The target is a protein from Clostridia that contains the N-terminal domain of a PadR transcription regulator. Its binding site spans helices, strands and loops, mixing exposed tyrosines with charged side chains.

Target sequence: MIRHFNERVKIMGRISNKDSRSAFEDSFKRATSPMMTLLLLNEKPMYVYNLSQELEKRSNSTYKMAFLYPVLYRLQEQGYVEEFSQEITDSHRTRNYYTITESGREYLRFMMKKYRELLNAVDIIMEYGLTDTVPQSETTVL

The starting binder has 66 residues and meets the site with two helices: QEEEEEEKEEKKELLFDKLEELYKAGMKLAKGSDDPEKVVEKVDKIYEGAMELLEEEEEEEEEEEQ

The predicted pose of the binder on its target:
Amino acid sequence: MIRHFNERVKIMGRISNKDSRSAFEDSFKRATSPMMTLLLLNEKPMYVYNLSQELEKRSNSTYKMAFLYPVLYRLQEQGYVEEFSQEITDSHRTRNYYTITESGREYLRFMMKKYRELLNAVDIIMEYGLTDTVPQSETTVL
Amino acid sequence: QEEEEEEKEEKKELLFDKLEELYKAGMKLAKGSDDPEKVVEKVDKIYEGAMELLEEEEEEEEEEEQ
């Protein structure tokens, strides 16, 4: 009886189990992706594939994101990113490059400050900010 | 051999460009629709699904090359 519950999920790729772990990581990546995108664009203009490769490389493949362009699109709608097009040599196709705006730099500074505040709060809670019951092997110095 | 990897890389760049174009076209359709939020949700899902398939294909190729 209990096993047939998972049999239905089996057809859909075990959504019940994979969703829990994927959902945590995915939610974190989605929440931080505007900041990560603007951080890279703050260095130089980039196109989508370029951004994707840089995020993956610098994050040791942690930030491999299927939703990267939707993030860029929304940043552009909010005025934080502008696009300019260049023709790809010998193809009559265009490639869109994206660059951060001044309001985008302001938003980036806000997000970085907020991220550090939230990260610090999380770290305090994780690292015994409230109790001294965390396993000793993880907290032993030297 | 390095030229083959450059062509492969160039194809991926072009695919990203094309999927970007399709996303923009979908968002333009959303803007003209009766329920833009619903259309946006579909466009997002279609784009993300396509990118996930591309990532799966890349992972399979990397494993086979090892």

Every structure here, and the effect of every sequence change, is computed rather than measured. Each variant is built on, and compared with, the reference, meaning the best design so far. Mutations are always in the binder, and the partners they touch are on the target.

Problem: Binder Lys12 rests on target Tyr49, while Glu20 lies against Tyr69 and hydrogen-bonds to Asn96 and Tyr98. Does K12G/E20D strengthen the binder's predicted hold?

Solution: No, predicted binding gets much weaker, and no reliable complex emerges. Glycine removes a side chain and tends to destabilize helices, while aspartate shortens the acid's reach. Either could be responsible.

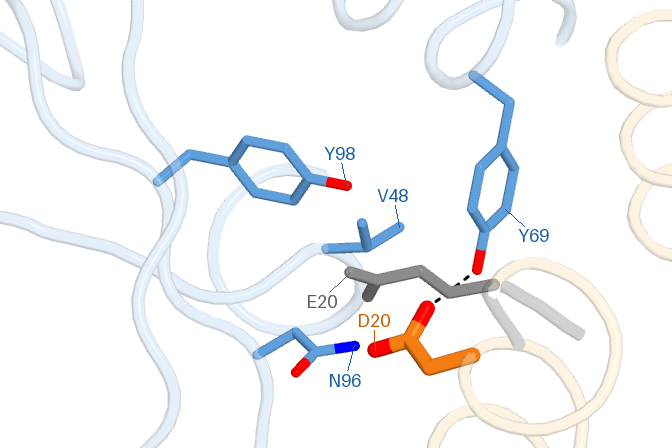
E20D near target Tyr69, Asn96 and Tyr98, with the old side chain gray, the new one orange and target residues blue. The close-ups each come from a single predicted structure, whose polar contacts are dashed; the text counts only contacts that most of the models share.

Problem: Binder Phe16 sits against Val48, Tyr49 and Ser52, and Lys24 touches Tyr69 and forms a salt bridge with Glu83. Where does F16V/K24Q land relative to the reference?

Solution: Far below it, with the binder's placement uncertain. Valine offers less nonpolar surface than phenylalanine and glutamine has no charge, so packing and ion pairing may both suffer.

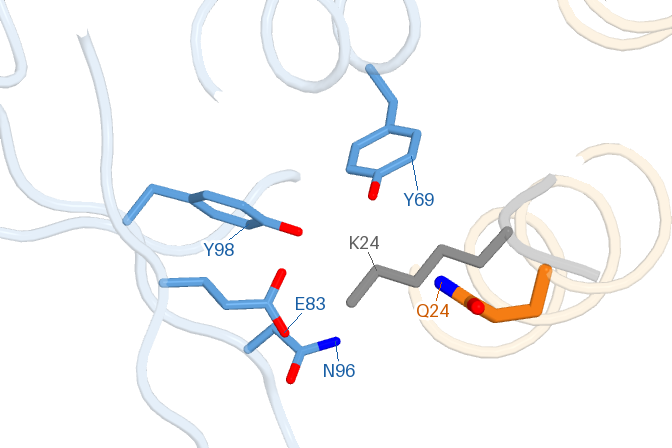
K24Q laid onto the earlier pose, near target Tyr69 and Glu83.

Problem: Binder Leu15 has no lasting target contact, and Asp17 pairs with Arg95. What is the likely effect of L15S/D17E?

Solution: Likely a gain in binding, and this variant becomes the reference. Ser15 stays off the interface, while the longer Glu17 pairs with Arg93. Binder Glu13 also engages Arg93 and Glu9 hydrogen-bonds to Gln53, although Glu13's hydrogen bond to target Tyr47 and Glu20's to Asn96 disappear. Better access to Arg93 is a plausible reason, but neither mutation is tested alone.

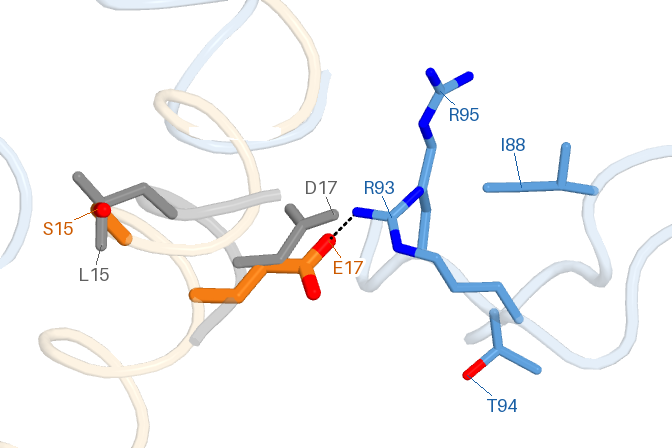
D17E and L15S, with target Arg93, Thr94 and Arg95.

Problem: Binder Lys12 leans on Tyr49, Val40 grazes Arg74, and Glu55 lies against Lys64. Is K12T/V40I/E55F neutral for predicted binding?

Solution: No, it looks strongly detrimental, and the complex cannot be modelled with confidence. Threonine is short and branched, so it may fail to cover Tyr49, but the other mutations could also contribute.

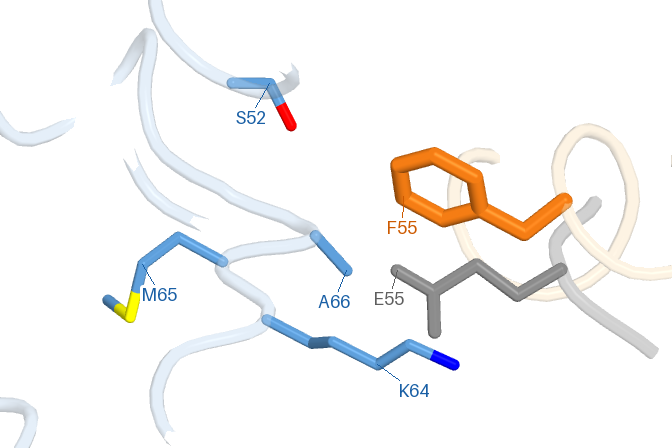
E55F near target Lys64, Met65 and Ala66.

Problem: Binder Phe16 contacts Val48, Tyr49 and Ser52. Glu48 pairs with Arg30 and touches Ala66 and Phe67, and Met51 rests on Ala66. Would F16V/E48V/M51G be a stronger or a weaker candidate?

Solution: Much weaker, it seems. Val16 loses Ser52, Val48 of the binder loses the Arg30 salt bridge, and Gly51 only brushes Met65. Binder Glu55 gains a hydrogen bond to the Met65 backbone, apparently too little to offset smaller side chains on both helices.

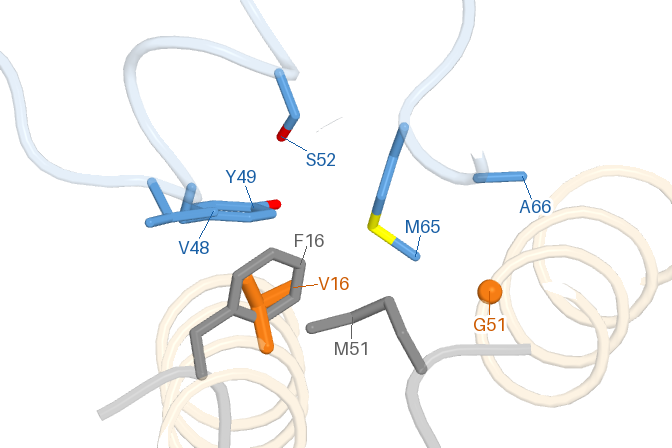
F16V and M51G, with target Val48, Tyr49, Ser52, Met65 and Ala66.

Problem: Binder Glu13 lies on target Tyr47 and Tyr49 and pairs with Arg93 and Arg95. Glu17 pairs with Arg93, and Asp44 with Arg74. Does E13D/E17D/D44E favour or disfavour predicted binding?

Solution: It strongly disfavours it, leaving no dependable pose. Every charge is preserved, which suggests that length and geometry matter too. The starting design docks with Asp17, so that reversal alone is an unlikely explanation.

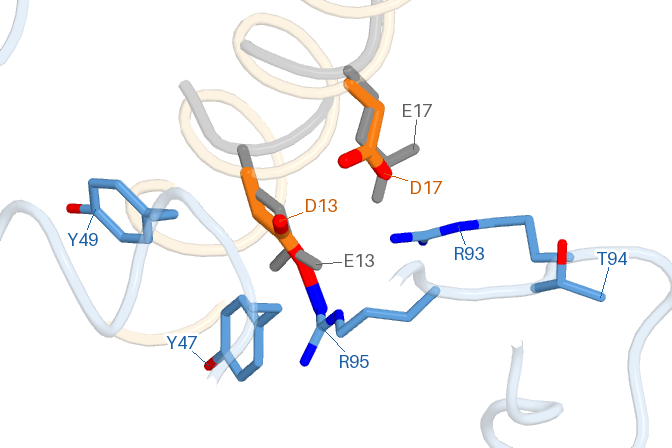
E13D and E17D near target Tyr47, Tyr49, Arg93 and Arg95.

Problem: Binder Lys12 touches Tyr49, Leu14 touches Arg93, and Lys24 meets Tyr69 and Glu83. Does K12Q/L14I/K24L tighten the modelled grip?

Solution: No, it is predicted to be far weaker, and the docking is unresolved. Two flexible, positive side chains are lost together, and leucine cannot pair with Glu83. The cost cannot be divided among the mutations.

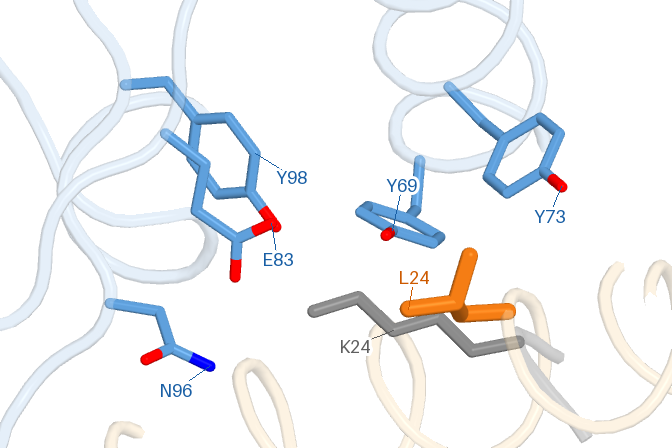
K24L laid onto the earlier pose, near target Tyr69, Tyr73 and Glu83.

Problem: Binder Lys42 and Lys45, on the second helix, make no persistent target contact. Where does K42Q/K45A land relative to the reference?

Solution: About on par, so the reference is kept. Gln42 and Ala45 also stay clear of the target, which probably explains why removing these charges matters little.

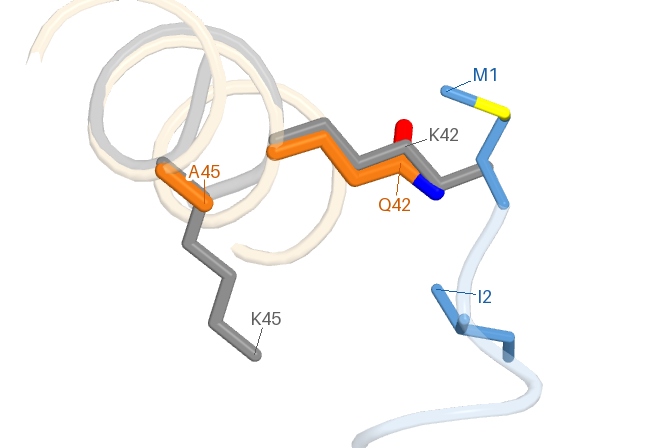
K42Q and K45A, with target Met1 and Ile2.

Problem: Binder Glu20 touches Tyr69 and hydrogen-bonds to Tyr98, but sits near the like-charged Glu83. Lys24 meets Tyr69 and Glu83, and Glu48 meets Arg30, Ala66 and Phe67. What is the likely effect of E20R/K24R/E48L?

Solution: Likely a loss in binding. Both new arginines pair with Glu83, and Leu48 keeps the packing but gives up Arg30. Binder Glu10 replaces Glu17 as the partner of Arg93. Turning a repulsion into a salt bridge looks attractive, but the lost pairings may outweigh it.

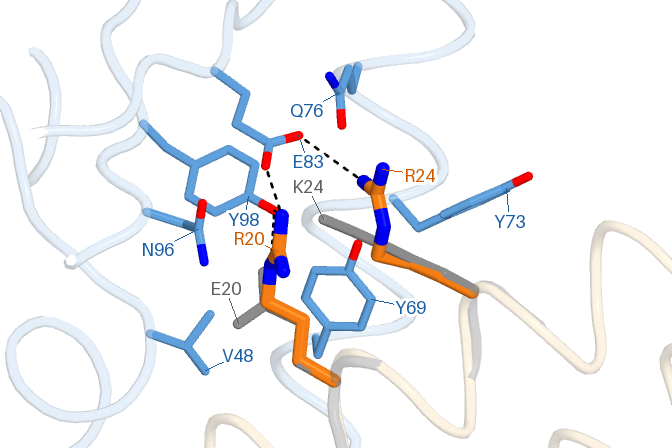
E20R and K24R near target Tyr69, Glu83, Asn96 and Tyr98.

Problem: Binder Lys24 meets Tyr69 and Glu83, Lys38 has no regular partner, and Glu55 rests on Lys64. Is K24R/K38A/E55F neutral for predicted binding?

Solution: No, it appears beneficial, and it becomes the reference. Arg24 trades the Glu83 salt bridge for a hydrogen bond to Tyr69 and packing on Tyr69 and Tyr73. Phe55 spreads over Lys64, Met65 and Ala66, while Ala38 stays out of contact. Binder Glu58 pairs with Lys64, and Glu20 leaves Tyr98 and Glu83 for target Val48.

Arginine's flat tip suits aromatic rings and phenylalanine suits a largely nonpolar patch, so broader packing may explain the gain. Both mutations also appear in earlier losing variants, a reminder that a combination's outcome is no verdict on each member.

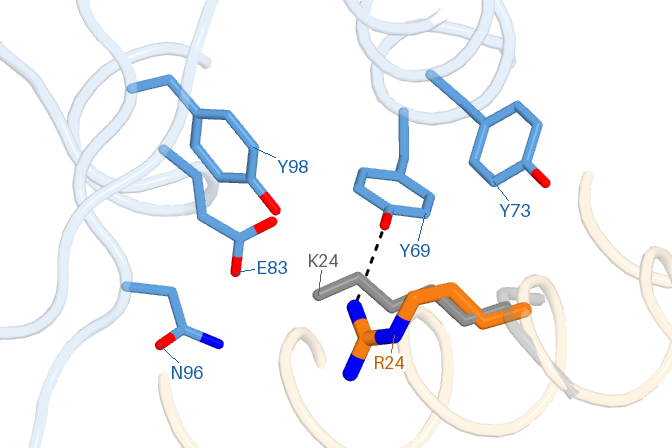
K24R near target Tyr69, Tyr73 and Glu83.

Problem: Binder Glu4 has no stable target contact, and Lys12 lies on Tyr49. Would E4A/K12T be a stronger or a weaker candidate?

Solution: Far weaker, it seems, with no convincing docked arrangement. Because Glu4 is off the interface, suspicion falls mainly on K12T. Lysine's long hydrocarbon stem can lie across a tyrosine ring in a way threonine cannot.

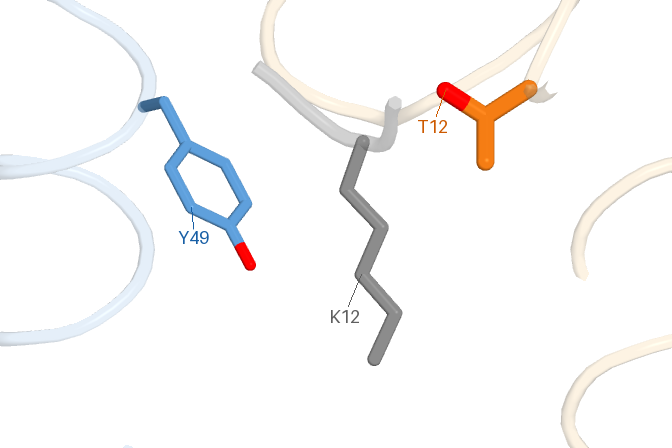
K12T laid onto the earlier pose, beside target Tyr49.

Problem: Binder Glu13 meets target Tyr47, Tyr49, Arg93 and Arg95. Leu14 touches Arg93, and Glu20 touches Val48 and Tyr69. Does E13R/L14I/E20D favour or disfavour predicted binding?

Solution: It heavily disfavours it. Arg13 keeps Tyr49 but loses its salt bridges and sits near the positive Arg95. Ile14 still touches Arg93, and Asp20 loses Val48. Target Tyr69 gains backbone hydrogen bonds with binder Phe16 and Asp20, but parts from binder Arg24 and Tyr47. Charge reversal beside the arginines is a likely contributor.

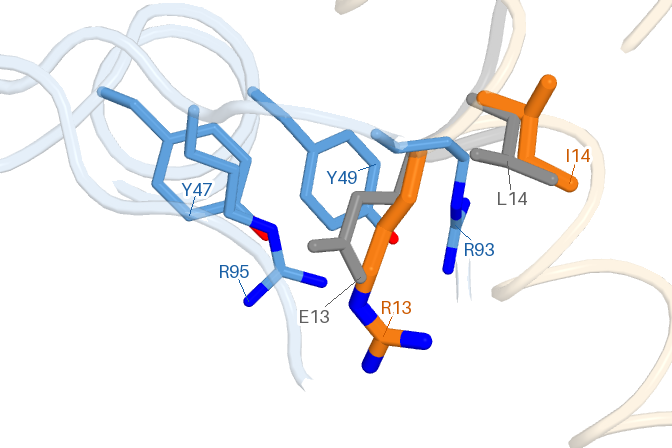
E13R and L14I, with the old binder laid onto the new pose, near target Tyr49, Arg93 and Arg95.

Problem: Binder Glu9 hydrogen-bonds to Tyr49 and Gln53, Lys12 rests on Tyr49, and Phe16 contacts Val48, Tyr49 and Ser52. Does E9P/K12R/F16Y strengthen the predicted hold?

Solution: No, predicted binding falls sharply and the pose is unreliable. Proline can disrupt a helix and cannot make glutamate's hydrogen bonds. The bulkier tips at 12 and 16 may also fit poorly around Tyr49.

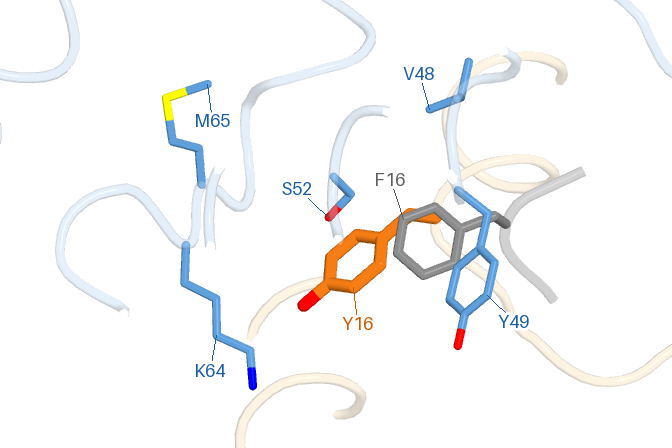
F16Y laid onto the earlier pose, near target Val48, Tyr49 and Ser52.

Problem: Binder Asp44 pairs with Arg74, Glu52 skims Ala66, and Phe55 covers Lys64, Met65 and Ala66. Where does D44E/E52D/F55Y land relative to the reference?

Solution: Below it. Glu44 and Asp52 keep the same partners. Tyr55 hydrogen-bonds to Ser52 but leaves Ala66, and binder Arg24 gains a salt bridge with Glu83. The hydroxyl may draw the ring off its patch, though the contacts do not clearly explain the drop.

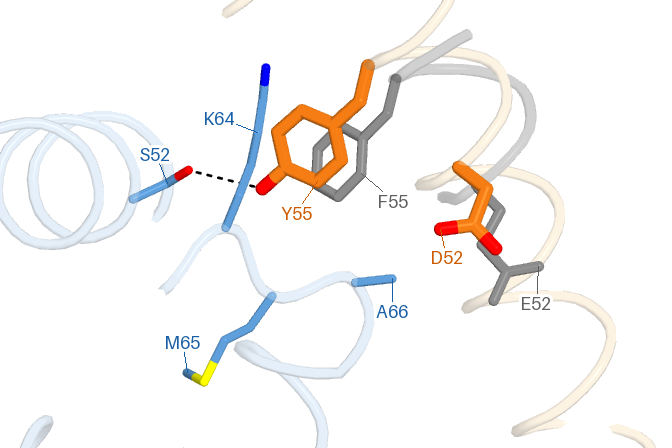
F55Y and E52D near target Ser52, Lys64, Met65 and Ala66.

Problem: Binder Phe16 contacts Val48, Tyr49 and Ser52, Arg24 engages Tyr69 and Tyr73, and Glu52 just reaches Ala66. What is the likely effect of F16Y/R24K/E52K?

Solution: Likely a large loss in binding, with no trustworthy complex. Earlier references dock with Lys24, which points more toward the other mutations. The Tyr16 hydroxyl may be hard to accommodate, but the charge reversal at 52 cannot be excluded.

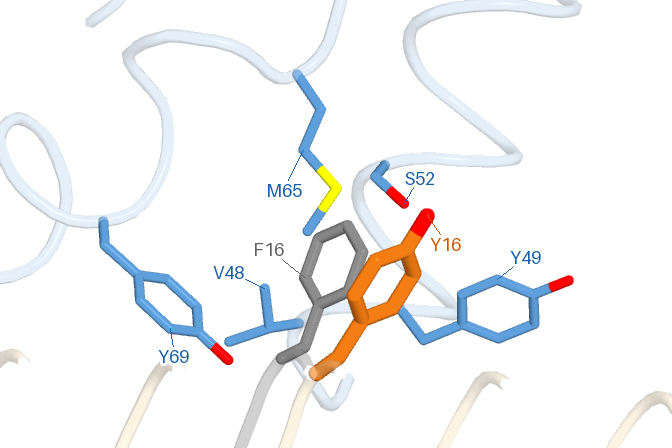
F16Y near target Val48, Tyr49, Ser52 and Met65.

Problem: Binder Glu20 touches Val48 and Tyr69, Arg24 engages Tyr69 and Tyr73, and binder Tyr47 rests on Tyr69 and Pro70. Is E20Y/R24S/Y47H neutral for predicted binding?

Solution: No, it looks very detrimental, and the binder shifts. Tyr20 adds contacts with Leu72, Tyr73, Gln76 and Tyr98, but Ser24 loses Tyr69 and His47 loses Pro70. Binder Phe16 leaves Val48, and Glu13 and Glu17 release Arg93. One residue's richer contacts seem to come at the expense of the overall fit.

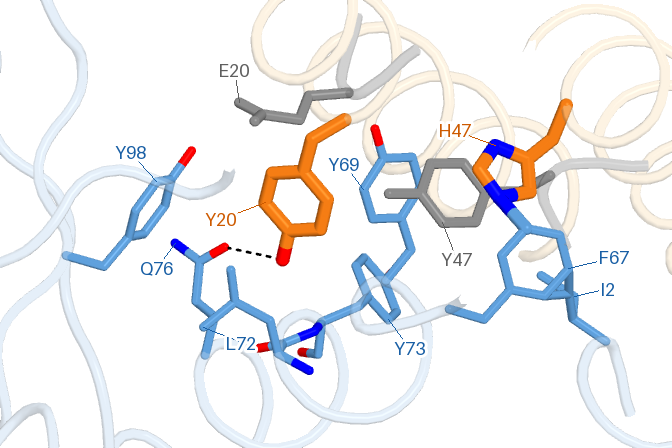
E20Y and Y47H near target Tyr69, Leu72, Tyr73, Gln76 and Tyr98.

Problem: Binder Glu9 hydrogen-bonds to Tyr49 and Gln53. Glu13 pairs with Arg93 and Arg95, and Glu48 with Arg30, each also packing on aromatic rings. Would E9Q/E13F/E48M be a stronger or a weaker candidate?

Solution: Much weaker, it seems, and no clear binding mode remains. Phenylalanine and methionine could supply packing but cannot form salt bridges, so losing acids opposite the target's arginines is a plausible cause.

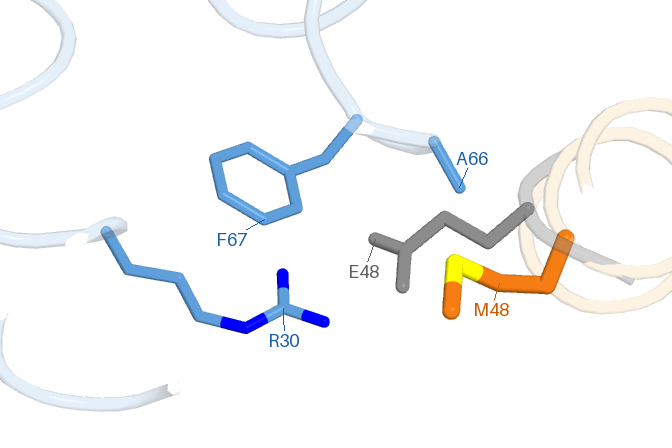
E48M laid onto the earlier pose, near target Arg30, Ala66 and Phe67.

Problem: Binder Leu14 touches Arg93, Glu17 pairs with it, and Phe55 covers Lys64, Met65 and Ala66. Does L14R/E17Y/F55R favour or disfavour predicted binding?

Solution: It disfavours it. Arg14 puts positive charge beside Arg93, Tyr17 swaps the salt bridge for a hydrogen bond to Thr94, and Arg55 touches only Lys64. Binder Glu58 loses Lys64, while Glu20 leaves Val48 and regains hydrogen bonds to Asn96 and Tyr98. Poorer charge matching and reduced packing probably both count.

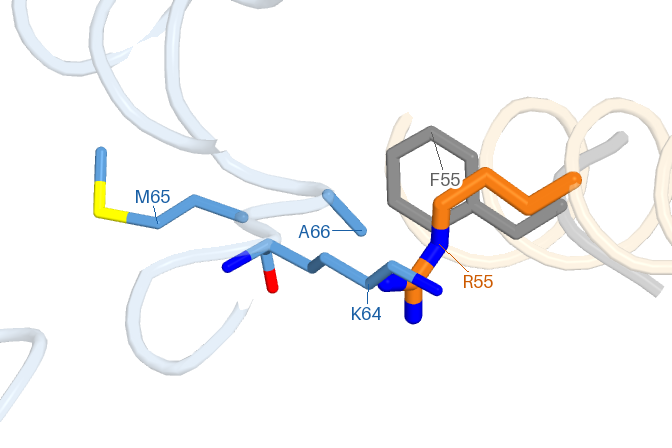
F55R near target Lys64, Met65 and Ala66.

The best design overall is the K24R/K38A/E55F variant, which also carries L15S/D17E. It ranks above the start and has a confidently predicted interface.

Final sequence: QEEEEEEKEEKKELSFEKLEELYRAGMKLAKGSDDPEAVVEKVDKIYEGAMELLFEEEEEEEEEEQ

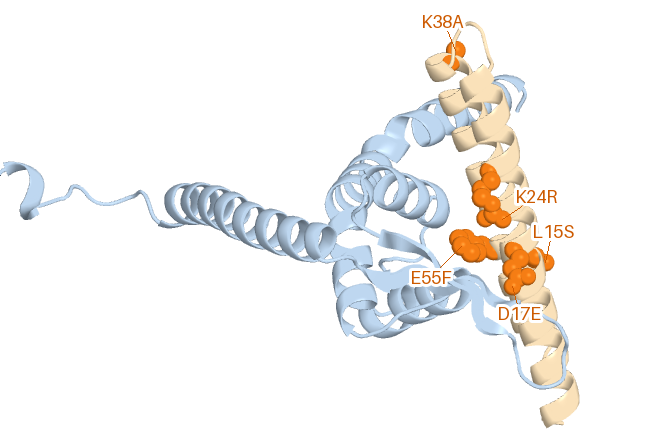
The whole final complex, with the target pale blue, the binder pale orange and side chains that differ from the start as orange spheres.

The predictions favour a binder that covers the target's tyrosines and answers its positive charges with acids, although grouped mutations leave each position's share uncertain. Around target Tyr49, they favour binder Glu9 for hydrogen bonding, and Lys12 and Phe16 for packing. Every variant altering Lys12 or Phe16 fares far worse, even with similar side chains. Around target Tyr69, Pro70 and Tyr73, the preferred design uses Glu20, Arg24 and the unchanged Tyr23, Met27 and Tyr47. A nonpolar ring at binder position 55, alongside Met51, suits the Lys64 to Ala66 loop.

The favoured salt bridges join binder Glu13 to Arg93 and Arg95, Glu17 to Arg93, Asp44 to Arg74, Glu48 to Arg30 and Glu58 to Lys64, with binder Lys31 meeting target Glu77. The predictions argue against positive charge near Arg93 and Arg95, shortening Glu13 or Glu20, making Glu48 nonpolar, and placing glycine or proline in the contacting helices. Positions off the interface, such as 15, 38, 42 and 45, appear to leave the most freedom.